Reshaping a nanobody against phosphoribosyl-ATP pyrophosphohydrolase

An aspartate stands out at this site, exposed on a helix right beside an arginine, so a binder meets opposite charges side by side. The target is phosphoribosyl-ATP pyrophosphohydrolase from Actinomadura soli. All structures and binding effects described here come from computation, and none has been measured.

Target sequence: MDDETPPAGMFDEALALVRDFHAAKQLLISDCPAVPESKREVERLAGDIEQEAAEVAEAIRLGDIEKSAREICDLLYITFGAAISLGLPLDRLFARVHESNMTKESVAPVEGVSQKPHKGRRFREPVLADILAPSQRP

Starting nanobody: QVQLQESGGGLVQAGGSLRLSCAGSGRTSIIVSMAWFRQAPGKEREFVSSILWRTGITVYRDSVKGRFTIARDNAANAVYLQMNSLKPEDTAVYYCAAYGGGGRIIYWGQGTQVTVSS

The aspartate is target Asp20, initially contacted by the nanobody's Phe47, Ser50, Val59 and Tyr99. Every swap is in the nanobody, and each trial is made on, and compared with, the best design so far: the working design. Swaps are carried forward only where stated.

Trial 1 is Arg27Ser + Arg54Phe + Tyr99Trp. Arg27 in CDR1 contacts target Asp3 and Thr5, Arg54 in CDR2 salt-bridges target Glu13, and Tyr99 in CDR3 rests on target Ala16 while hydrogen-bonding to Asp20. Predicted binding is greatly reduced, and no reliable pose emerges. Removing arginines that pair with acidic residues is a plausible cause, as is the bulkier ring.

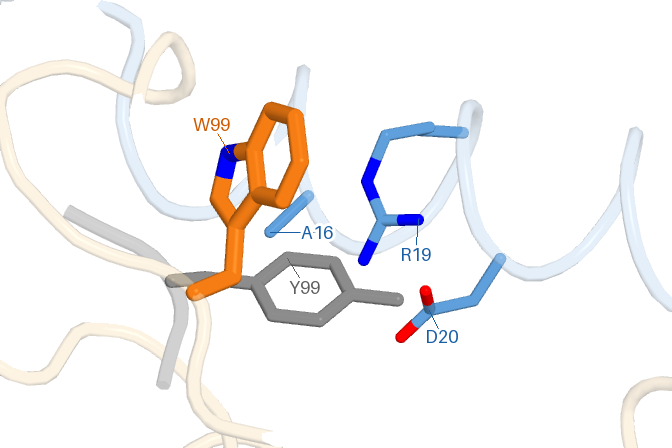
Tyr99Trp near target Ala16, Arg19 and Asp20, with the old side chain gray, the new one orange and target residues blue. These views use one predicted model apiece and draw its polar contacts as dashes; some don't hold up in repeat predictions, and the text doesn't count them.

Trial 2 is Tyr99Arg alone, replacing the ring that lies against target Ala16 and Asp20. The modelled interface improves, and this becomes the working design. Arg99 forms a salt bridge with target Asp20. Pairing the carboxylate with a full positive charge apparently outweighs both the lost ring packing and the nearby like charge of target Arg19.

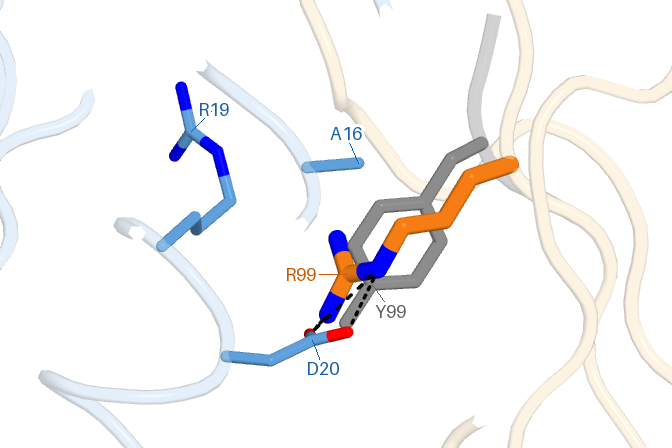
Tyr99Arg beside target Ala16, Arg19 and Asp20.

Trial 3 is Arg99Tyr + Gly101Pro + Arg104Gln, all in CDR3. Arg99 pairs with target Asp20, Gly101 grazes target Pro7 and Asp12, and Arg104 sits near target Arg19. Predicted affinity is lower. Pro101 settles against target Pro6 and Pro7, and Gln104 hydrogen-bonds to target Arg19, but these gains probably cannot repay trading the salt bridge for tyrosine's neutral hydrogen bond.

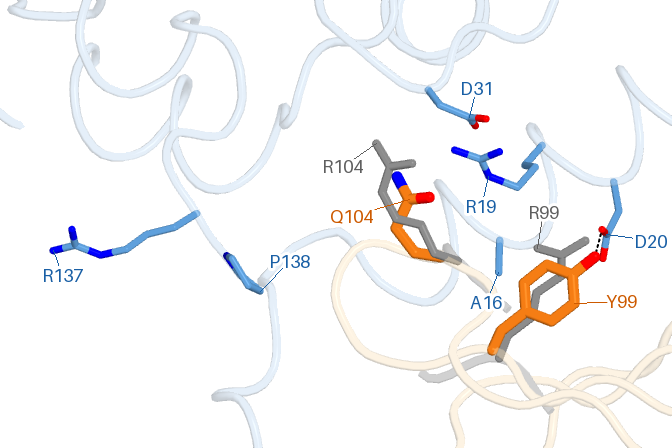
Arg99Tyr + Arg104Gln with target residues including Ala16, Arg19 and Asp20.

Trial 4 is Leu52Ala + Arg99Asn + Arg104Lys. Leu52 in CDR2 lies against target Glu13 and Leu17, while the arginines face target Asp20 and Arg19. The calculation strongly disfavors the set and finds no dependable placement. Alanine presumably leaves a gap over the helix, and asparagine cannot supply the charge that paired with the aspartate.

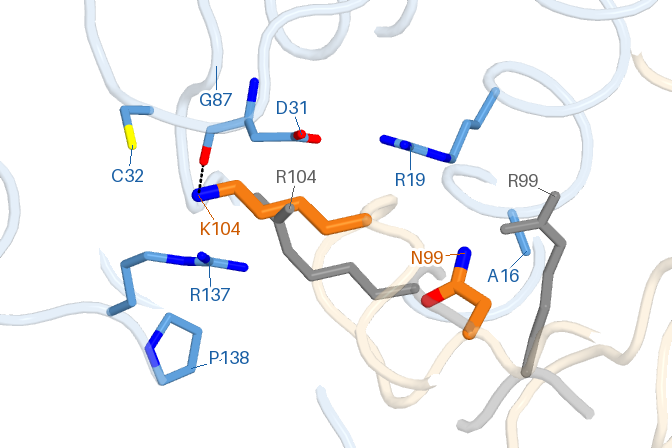
Arg104Lys + Arg99Asn with target residues including Ala16, Arg19 and Asp31.

Trial 5 is Arg27Phe + Ile57Val + Gly100Ala. Arg27 hydrogen-bonds to target Thr5, Ile57 in CDR2 touches target Leu17, and Gly100 in CDR3 brushes target Asp12. The combination is predicted to stabilize the complex, and all three swaps join the working design. Val57 keeps its contact, while Phe27 and Ala100 have no lasting partner on the target. Elsewhere, target Ala16 gains packing from the nanobody's Val32 and a backbone-to-backbone hydrogen bond with its Gly102. The loops may be seating better, though no single swap can take the credit.

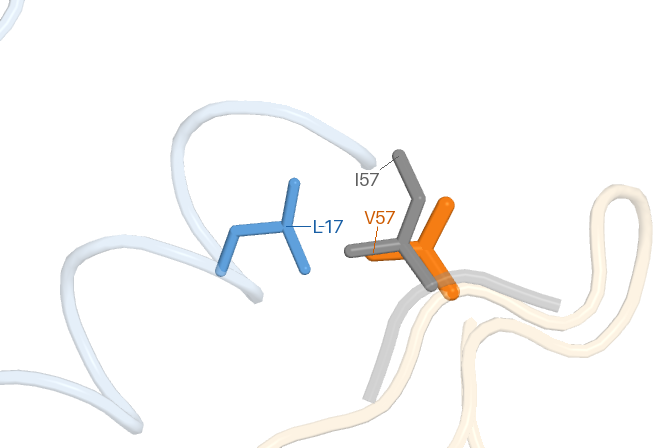
Ile57Val next to target Leu17.

Trial 6 is Ser33Asn + Ser50Leu + Gly102Gln. Ser33 in CDR1 has no regular contact, Ser50 in CDR2 hydrogen-bonds to target Asp20, and the Gly102 backbone bonds to target Asp12, Ala16 and Arg19. Predicted affinity is far lower, with the pose left uncertain. Leucine cannot replace serine's hydrogen bond, and a side chain at 102 may hinder the loop's close approach.

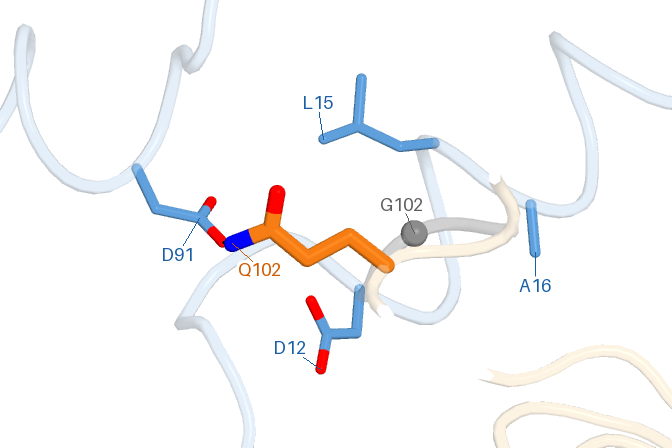
Gly102Gln among target Asp12, Leu15, Ala16 and Asp91.

Trial 7 is Thr55Lys + Gly102Asn + Arg104Trp. Thr55 in CDR2 just reaches target Glu13, Gly102 bonds along the helix, and Arg104 leans on target Arg19. The modelled interface deteriorates sharply. New contacts do form: Lys55 salt-bridges target Glu13, Asn102 reaches target Leu15 and Asp91, and Trp104 meets target Pro89. However, the backbone bonds to target Ala16 and Arg19 disappear, as does Val32's packing on that alanine. A snug fit on the helix seems to matter more than added contacts around it.

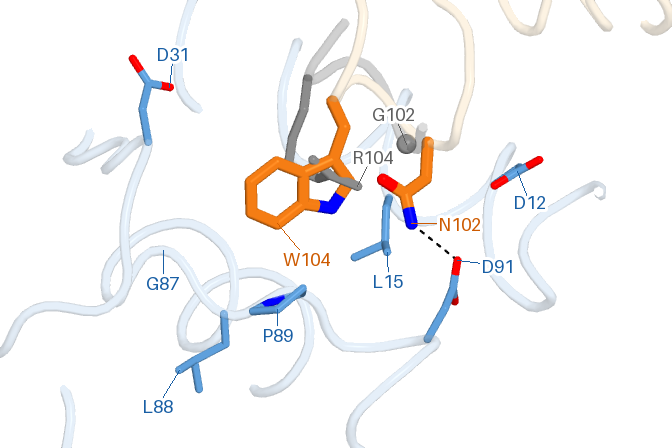
Gly102Asn + Arg104Trp with target residues including Asp12, Leu15, Pro89 and Asp91.

Trial 8 is Ser33Asn + Val59Ile + Gly103Ser. Ser33 has no steady partner, Val59 in CDR2 touches target Asp20, and Gly103 in CDR3 skims target Ala16 and Arg19. Predicted binding is much reduced. Asn33 hydrogen-bonds to target Asp20 and Ile59 extends to target Leu17, but the nanobody shifts. Its Ile30 leaves target Thr5, and its Val32 and Gly102 lose their hold on target Ala16. The added bulk may push it out of register.

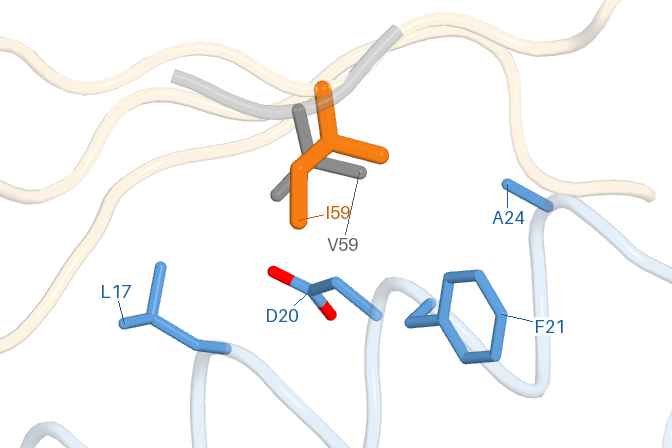
Val59Ile near target Leu17, Asp20, Phe21 and Ala24.

Trial 9 is Arg54Leu + Val57Ala + Arg104Pro, at positions contacting target Glu13, Leu17 and Arg19 respectively. These swaps are predicted to destabilize the complex severely, and no trustworthy pose results. A lost salt bridge, thinner hydrophobic packing and proline's restriction of the CDR3 backbone could each contribute.

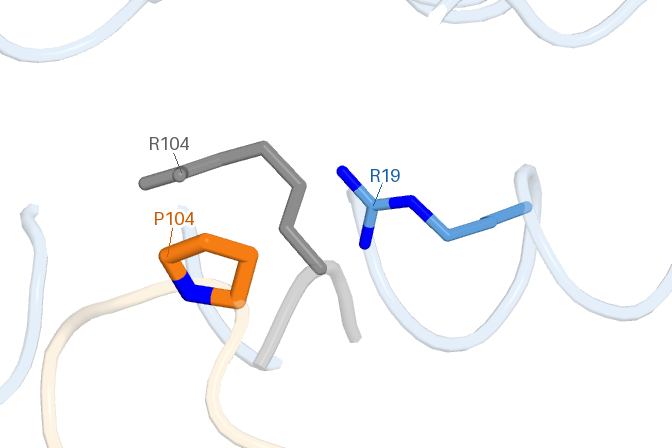
Arg104Pro beside target Arg19.

Trial 10 is Thr55Ser + Val57Ile + Arg104Ser. Thr55 grazes target Glu13, Val57 rests on target Leu17, and Arg104 lies along target Arg19. The variant is disfavored by the calculation. Ile57 keeps its contact, but Ser55 loses touch, Ser104 hardly reaches its neighbour, and the nanobody's Arg54 no longer pairs with target Glu13. That indirect loss and the reduced packing at 104 are likely costs.

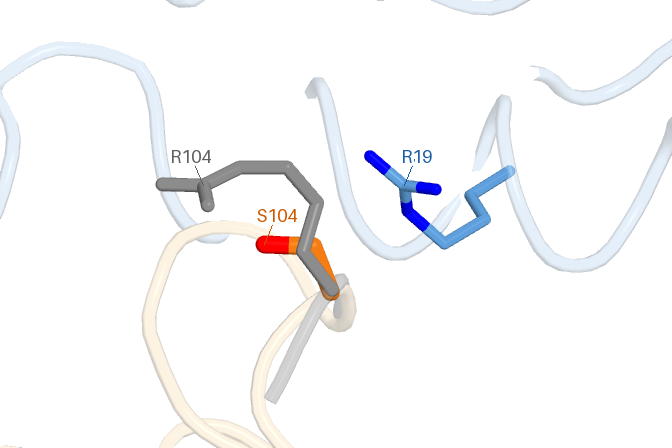
Arg104Ser beside target Arg19.

Trial 11 is Ser50Thr + Leu52Ile + Arg99Thr. Ser50 and Arg99 both engage target Asp20, and Leu52 covers target Glu13 and Leu17. Predicted affinity is much lower, without a credible bound arrangement. Losing Arg99's charge is the obvious suspect, although all three replacements also branch close to the backbone, which can be awkward in a tight interface.

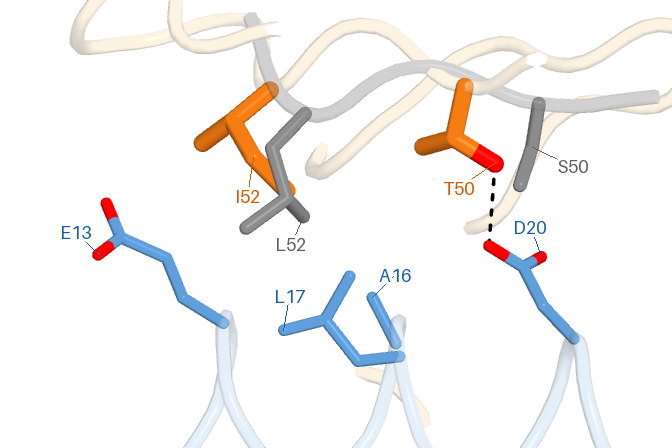
Leu52Ile + Ser50Thr facing target Glu13, Ala16, Leu17 and Asp20.

Trial 12 is Val32Ile + Arg104Ser + Ile105Thr. Val32 in CDR1 nestles among target Asp12, Glu13 and Ala16, Arg104 touches target Arg19, and Ile105 in CDR3 brushes target Pro6. Predicted binding is heavily reduced, and the pose is unresolved. Arg104Ser accompanied a milder loss in trial 10, so crowding at 32 or altered loop support at 105 may add to the damage.

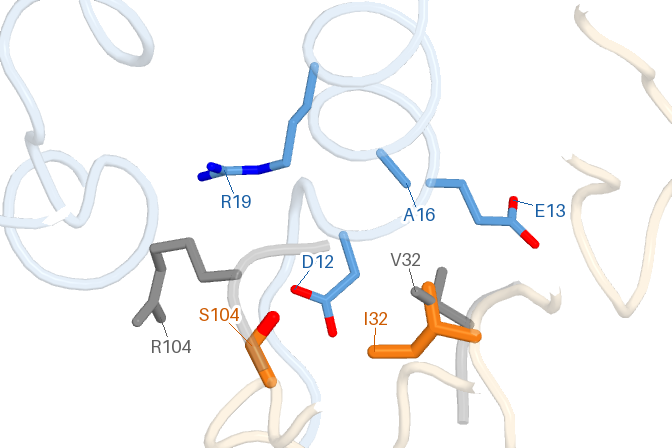
Val32Ile + Arg104Ser laid onto the earlier design's pose, near target Asp12, Glu13, Ala16 and Arg19.

Trial 13 is Ile30Thr, at a CDR1 position touching target Thr5 and Pro6. Predicted binding is essentially unchanged, and the working design keeps Ile30. Thr30 rests against target Thr5 and Pro7, and the nanobody's Arg99 is no longer close to target Arg19. This edge of the site appears to accept a smaller, more polar side chain.

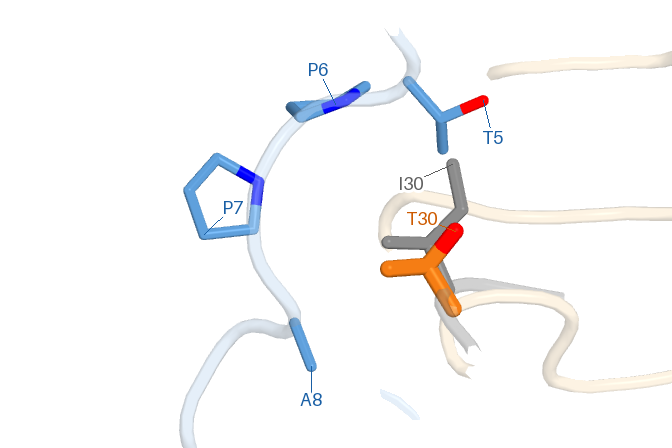
Ile30Thr alongside target Thr5, Pro6, Pro7 and Ala8.

Trial 14 is Ser50Thr + Arg54Ser + Gly102Glu. Ser50 bonds to target Asp20, Arg54 to target Glu13, and Gly102 to target Asp12, Ala16 and Arg19. The calculation strongly disfavors this variant and cannot place it reliably. Removing a salt bridge while adding a carboxylate near target Asp12 probably suits this acidic stretch poorly.

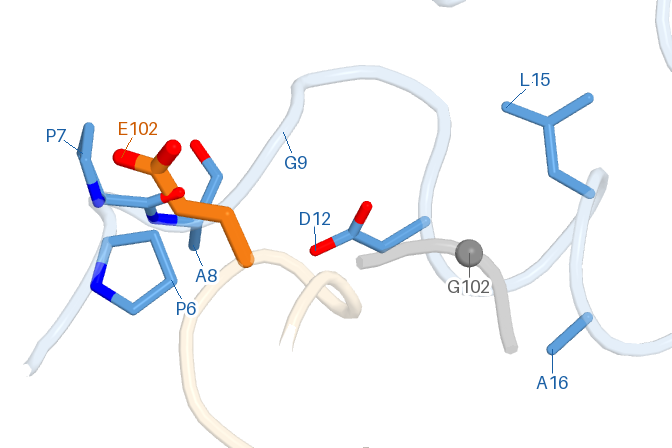
Gly102Glu laid onto the earlier design's pose, with target residues including Asp12, Leu15 and Ala16.

Trial 15 is Leu52Asp + Arg54Ile + Arg104Lys. Leu52 lies on target Glu13 and Leu17, Arg54 pairs with that glutamate, and Arg104 contacts target Arg19. A large destabilization of the complex is predicted, with no convincing pose. Aspartate would face an acid and a hydrophobic side chain just as the neighbouring positive charge is removed, a likely mismatch.

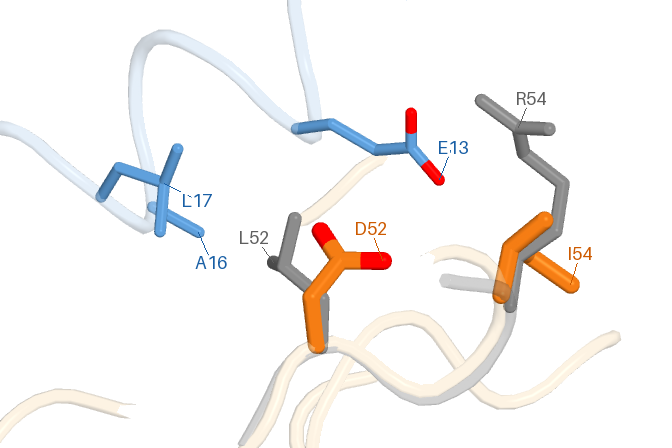
Arg54Ile + Leu52Asp laid onto the earlier design's pose, near target Glu13, Ala16 and Leu17.

The best design overall comes from trial 5 and carries Arg27Phe + Ile57Val + Tyr99Arg + Gly100Ala. Its predicted binding is improved over the start, with moderate confidence in the modelled interface.

Final nanobody: QVQLQESGGGLVQAGGSLRLSCAGSGFTSIIVSMAWFRQAPGKEREFVSSILWRTGVTVYRDSVKGRFTIARDNAANAVYLQMNSLKPEDTAVYYCAARAGGGRIIYWGQGTQVTVSS

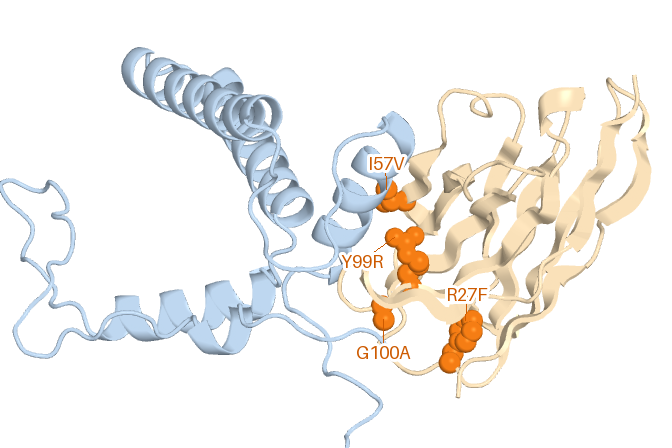
The whole final complex, with the target pale blue, the nanobody pale orange and side chains that differ from the start as orange spheres.

The predictions favor a binder that meets the helix's acids with positive charge. Arg99 against target Asp20 has the clearest support, since it was tested alone. Ser50 adds a small hydrogen-bond donor at that aspartate, and Arg54 pairs with target Glu13. Around them, the favored packing comes from moderately sized aliphatic residues: Val32 at target Ala16, Leu52 and Val57 at target Leu17, and Val59 at target Asp20. Glycine at 102 appears to let the backbone bond directly to the helix. These preferences rest on combined swaps, so they are less certain. Framework Phe47, lying over target Asp20, Ala23 and Ala24, and framework Asp62, paired with target Lys25, were never varied.

The predictions tolerate threonine at nanobody position 30, but argue against removing the arginines at 54 and 99, enlarging the residues at 32, 50, 102 or 103, or placing acids near target Asp12 and Glu13. Every set replacing Arg104 is also disfavored, despite its like-charged neighbour. Above all, they favor keeping the close fit around target Ala16 and the salt bridge to target Asp20 over new contacts gained at their expense.